PhoB is a bacterial transcriptional regulator that controls the response to phosphate scarcity. The target sequence was: MLKKVFICEDEPAIAKLIKLRLNADGFKDITIFDNGEKLCEHIKGEKPDLLLLDVMIPGIDGMTILKTLKGDDSSKHVKVIMLTALSKEADIVKCLDMGADDYITKPFSPAELSSRVKKILR

The starting design was a helical minibinder of 70 residues: MSEERKERFLRAIEEADDAEEFLAIFMQLLEFLRQSKDPEDKRELERLMDELERRYERLEREEERRERRR

This is the structural model for those sequences.
């Protein structure tokens, strides 16, 4: 089954790594956003099955986007994996409390990314 | 970065033919990018990453065309 994945990450090398790893896993419907405002505008008309969302992005930040998506009946079904440079328990708890389906701390291995995405998208 | 190393990366990119090979090369480039302190080396590494991506996308388009014709 073809799954739709959005990636919101402003570091080009990281976005390319994620896309390449997911392409190798067979996920071909991938859209990359380098700005939270662009993501939010696009997602009004098109919902993904999974959003990989960096906490620290320009425009509307990742935590605000997470809260908005999970608080709206039209988008709360979207699976969200947060990408975060912070690994402290408080940051992780905050993501989960706001409705994130999982999180990945940066730096991450391609294998870690692959495993978590496959698990969420079965 | 040395010209010899740059040529090794370009050859590896040209010879790669599946996603795991491209991913392995990309990880090496990313590791060097993160360790680099020289802006010129960073730009060279980013150009190699762009070349790798262009070649991978070209091979993916070729594979999709072959599968449609089956």

The site lay mainly along one target helix, where Ala13, Leu17, Leu20 and Ala24 formed a nonpolar strip, with Pro110 nearby. Around it stood Glu11, Asn23 and the basic residues Lys16, Lys19, Arg21 and Lys28. The binder faced this surface with its second and third helices.

All structures and effects on binding were computed, and none has been tested by experiment. Each design was made from, and compared with, the best binder so far, called the incumbent.

The first design, L59V in helix 3, ranked about level with the start and was not kept. Neither leucine nor valine made a lasting contact with the target, so there was probably little to lose by shortening the side chain.

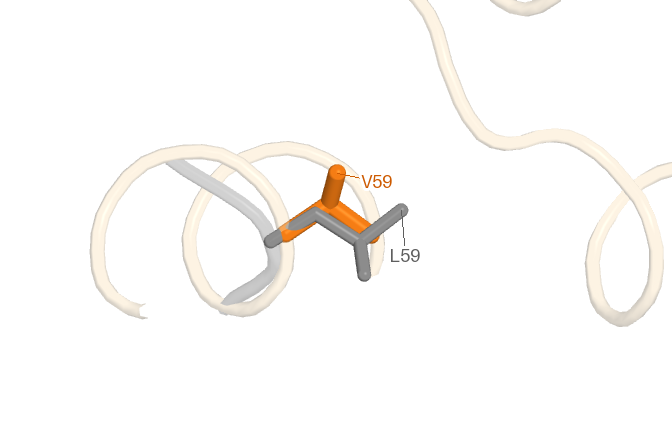
L59V is shown with the old side chain gray and the new one orange; target residues, blue in other close-ups, are too distant to appear. In every panel, a dashed line is a polar contact in that particular model; the text follows the consensus of the predictions, so the two can differ.

The pair E20D/E53D ranked far lower. Binder Glu20, in helix 2, had formed a salt bridge with target Arg21, while Glu53, in helix 3, both lay against target Lys16 and paired with its charge. The variant could not be placed reliably. Aspartate keeps the charge but is one methylene shorter, so reach may have mattered at either position or both.

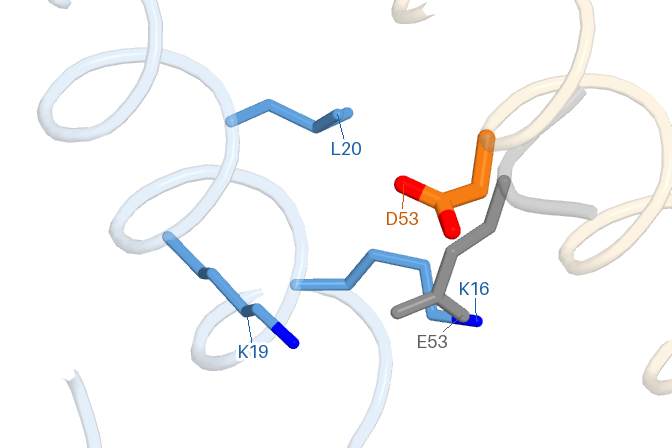
E53D is shown with target Lys16, Lys19 and Leu20.

With E53K, the binder was far less likely to bind, by the model, and its position became uncertain. Reversing the charge presumably replaced attraction to target Lys16 with repulsion.

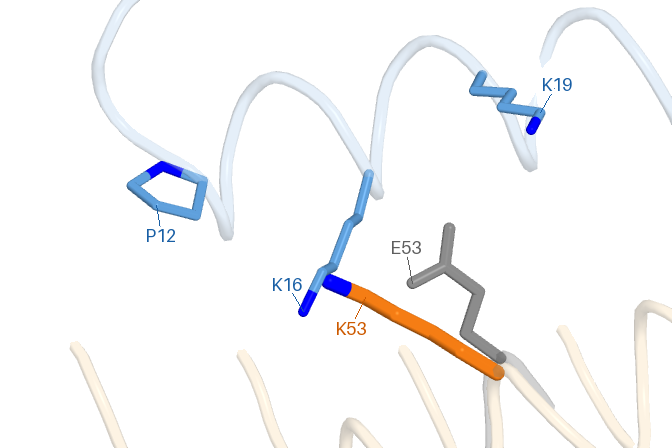
E53K is overlaid on the earlier pose beside target Pro12, Lys16 and Lys19.

E20I/L52V was computed to be strongly unfavorable. Isoleucine could not replace the salt bridge to target Arg21, and valine shortened a helix 3 leucine that had only grazed target Leu20. The lost charge seemed the likelier cause, but no dependable complex emerged and the two changes were not separated.

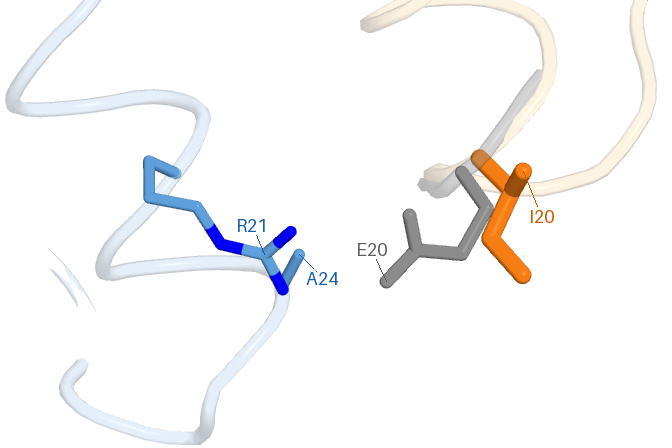
E20I is overlaid on the earlier pose beside target Arg21 and Ala24.

The design L23K/D50N ranked far below the incumbent. Binder Leu23, in helix 2, had rested against target Arg21, and binder Asp50, in helix 3, had paired with target Lys16. The model settled on no clear arrangement. Either a positive charge beside the arginine or the removal of an acid beside the lysine could have been responsible.

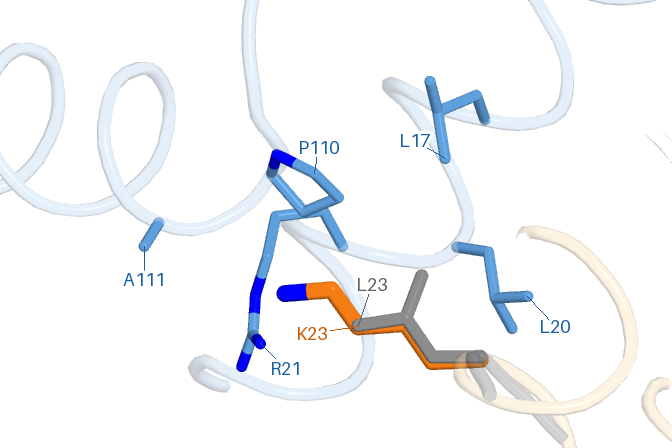
L23K is overlaid on the earlier pose among target Leu17, Leu20, Arg21 and Pro110.

L30Y, in helix 2, ranked lower. The leucine had lightly touched target Ala13, Ile14 and Leu17, whereas the tyrosine variant had no well-defined placement. A larger, rigid ring with a polar tip may have fitted this spot poorly.

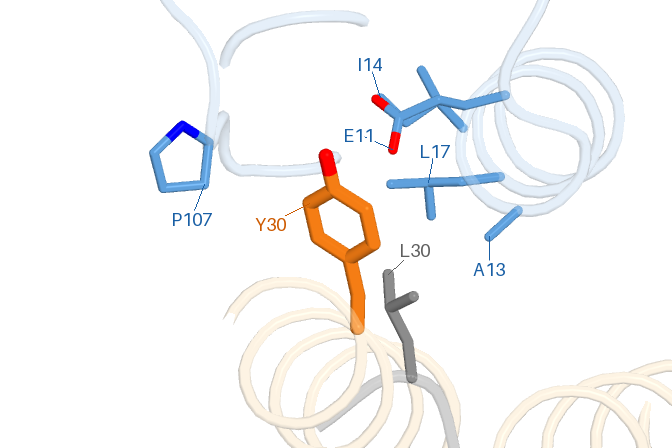
L30Y is shown with target Glu11, Ala13, Ile14 and Leu17.

E67A was computed to be favorable and gave a new incumbent. Neither residue at this position, late in helix 3, held a steady contact with the target, so the contacts did not explain the gain. Alanine's preference for helices was one possible contribution.

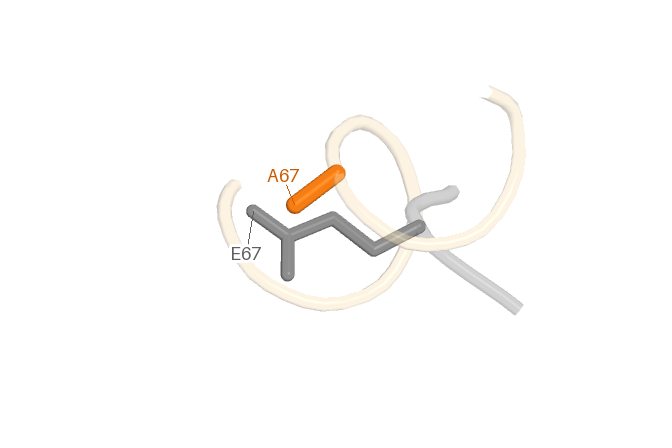
E67A is shown with no target residue close enough to draw.

On this background, E60K made binding far less likely, by the model. Binder Glu60, in helix 3, had formed a salt bridge with target Lys28. The variant could not be docked with confidence, plausibly because the two lysines repelled each other.

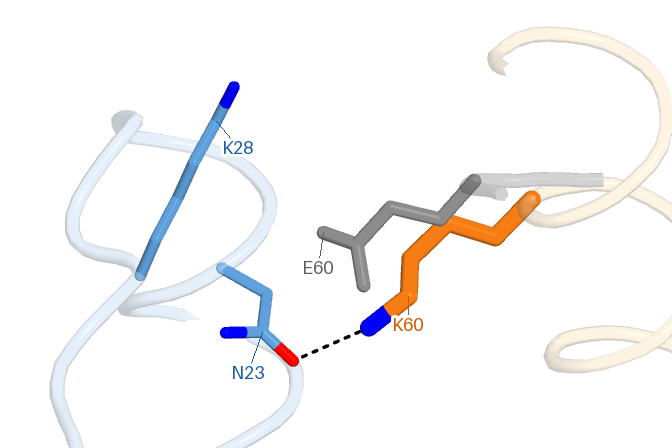
E60K is shown with target Asn23 and Lys28.

The change F26L ranked far lower. From helix 2, Phe26 had covered target Ala13, Lys16, Leu17 and Leu20, at the center of the site, and with leucine the binding geometry was unresolved. Although also hydrophobic, leucine probably lacked the breadth to span this patch.

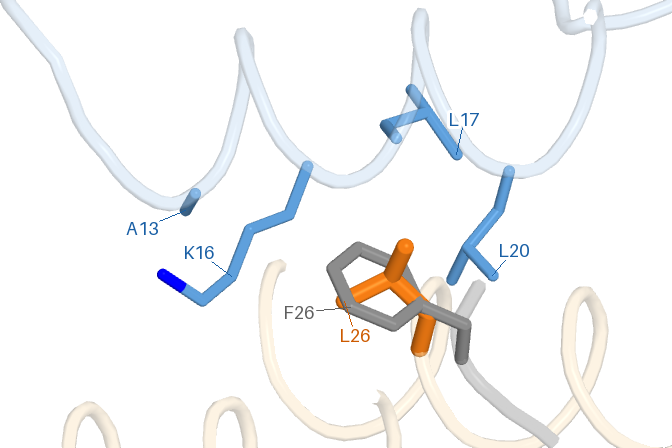
F26L is shown with target Ala13, Lys16, Leu17 and Leu20.

Y56F/E57Y, in helix 3, ranked far higher and was carried forward with E67A. In the incumbent, Tyr56 had packed against target Leu20; Phe56 reached Asn23 and Ala24 as well. Binder position 57 gave up its salt bridge with target Lys19, and the new tyrosine lay against target Leu20 and Asn23, forming a hydrogen bond to the latter. Binder Glu64 also gained a salt bridge with target Lys28. Broader packing apparently outweighed the lost ion pair, although neither change could be credited alone.

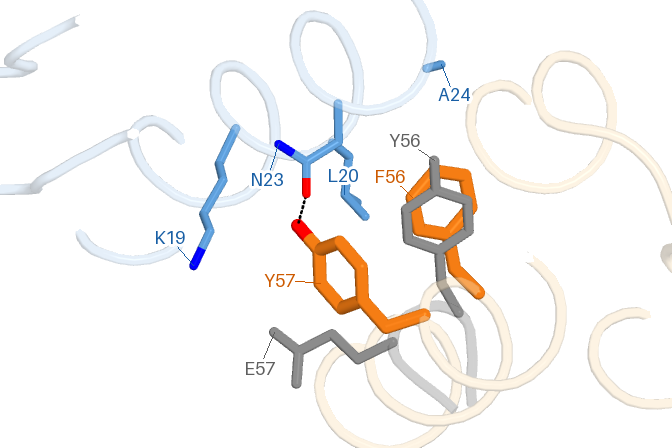
Y56F/E57Y is shown with target Lys19, Leu20, Asn23 and Ala24.

L23F was computed to be unfavorable. Binder Leu23 had contacted target Leu20 and Arg21, and phenylalanine added Leu17, Ala24 and Pro110. Binder Phe22 and Glu53 also met target Leu20, and Glu53 regained a salt bridge to target Lys16 that the incumbent lacked. However, binder Glu20 lost its bridge to target Arg21, and binder Phe26 and Tyr57 lost their packing against target Ala13 and Asn23, respectively. The ring may have won its contacts by displacing more useful ones.

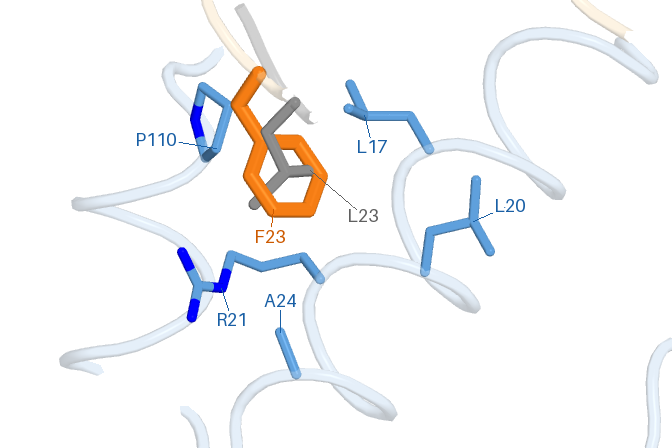
L23F is shown with target Leu17, Leu20, Arg21, Ala24 and Pro110.

The E60M design was more likely to bind, by the model, and became the incumbent. Methionine gave up the salt bridge to target Lys28 and only brushed Asn23 and Ala24. Elsewhere, binder Glu53 recovered its bridge to target Lys16, while binder Leu30 ceased to pack against target Ile14. With binder Glu64 now serving Lys28, an acid at position 60 may have become dispensable. A neutral residue would also avoid the repulsion suspected for E60K, though that change was made on a different background.

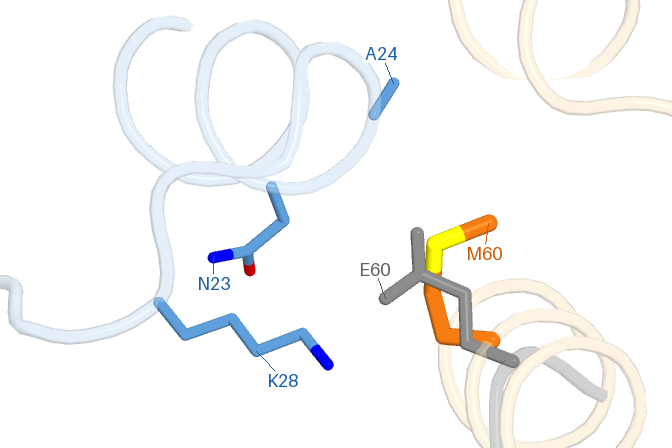
E60M is shown with target Asn23, Ala24 and Lys28.

When L23F was made in the new incumbent, it ranked far lower. The ring again extended beyond target Leu20 and Arg21 to Leu17, Ala24 and Pro110. Binder Phe22 and Glu53 gained packing against target Leu20, as did binder Met60 against target Asn23. Once more, binder Glu20 lost its salt bridge to target Arg21, which suggested that the extra packing could not pay for this loss.

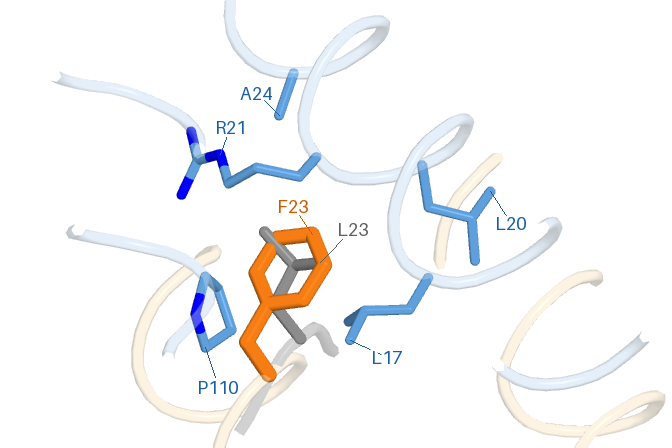
L23F is shown among target Leu17, Leu20, Arg21, Ala24 and Pro110.

F56L was computed to be highly unfavorable. Binder Phe56 had lain across target Leu20, Asn23 and Ala24, and the leucine variant yielded no trustworthy complex. As at position 26, a branched side chain seemed unable to substitute for the flat face of a ring.

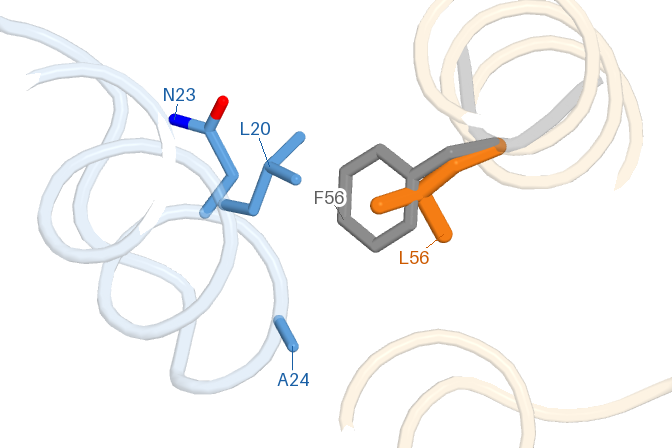
F56L is overlaid on the earlier pose beside target Leu20, Asn23 and Ala24.

The combination L23F/R69N left the binder far less likely to bind, by the model. Phe23 again added target Leu17, Ala24 and Pro110 to the leucine's contacts, while position 69, near the binder's end, had no stable target partner before or after. These contacts did not account for the drop, but the earlier results with L23F alone pointed to the phenylalanine.

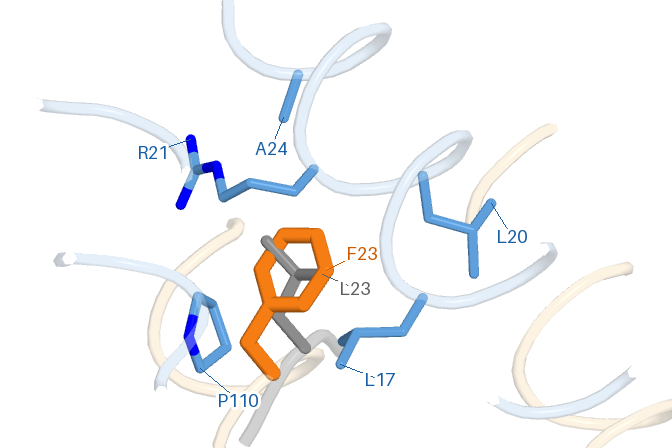
The L23F change is shown beside target Leu17, Leu20, Arg21, Ala24 and Pro110.

R34K, in helix 2, was computed to be roughly neutral, and the incumbent stayed. The arginine had formed a salt bridge with target Glu11 that lysine did not maintain, so this peripheral pair probably contributed little.

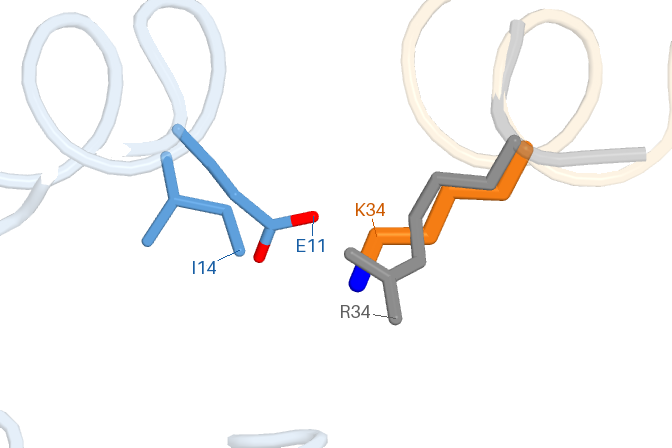
R34K is shown with target Glu11 and Ile14.

D18E/E63D left the ranking essentially unchanged and was not adopted. Binder position 18 lay in a loop and position 63 in helix 3. Both changes preserved charge, and neither position engaged the target consistently before or after.

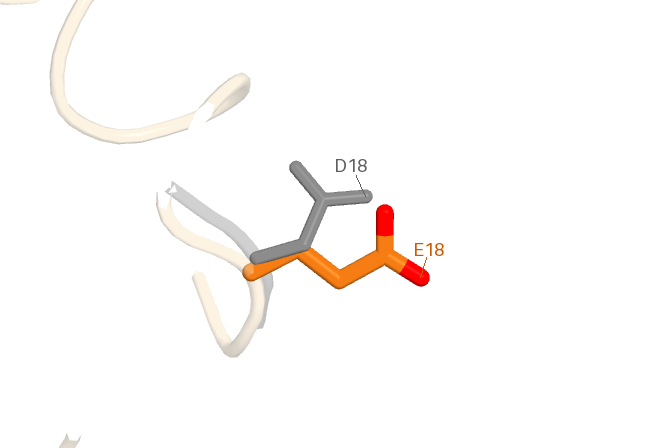
D18E is shown with no target residue near enough to appear.

The best design overall carried Y56F/E57Y/E60M/E67A. It ranked far higher than the start, and its interface was predicted with confidence. Its sequence was: MSEERKERFLRAIEEADDAEEFLAIFMQLLEFLRQSKDPEDKRELERLMDELERRFYRLMREEERRARRR

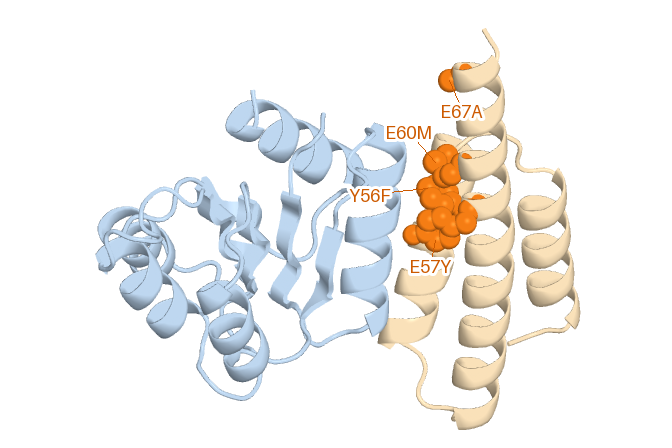
The final complex is shown with the target pale blue, the binder pale orange and the side chains that differ from the start as orange spheres.

For this target, the predictions favored a binder that covered the strip around target Leu17 and Leu20 with nonpolar side chains of the appropriate size. On the binder, this meant phenylalanine at positions 26 and 56, where leucine fell far short, but leucine at 23 and 30, where the aromatic replacements ranked lower. Binder Met27, never varied, packed against target Leu17 and Pro110. Binder Tyr57, introduced together with Phe56, extended the covered surface and supplied a hydrogen bond to target Asn23.

Around this core, the predictions favored acids facing the target's basic rim: binder Glu20 opposite Arg21, Asp50 and Glu53 opposite Lys16, and Glu64 opposite Lys28, although their individual contributions were not all isolated. Not every salt bridge was needed, since those from binder positions 34, 57 and 60 could be given up. Methionine was preferred at 60 once Glu64 had engaged the target, as was alanine at 67, away from the interface. The predictions disfavored designs that placed lysine opposite the basic rim, shortened or removed the acids at 20 and 53, or enlarged position 23, even when the larger side chain touched more of the target.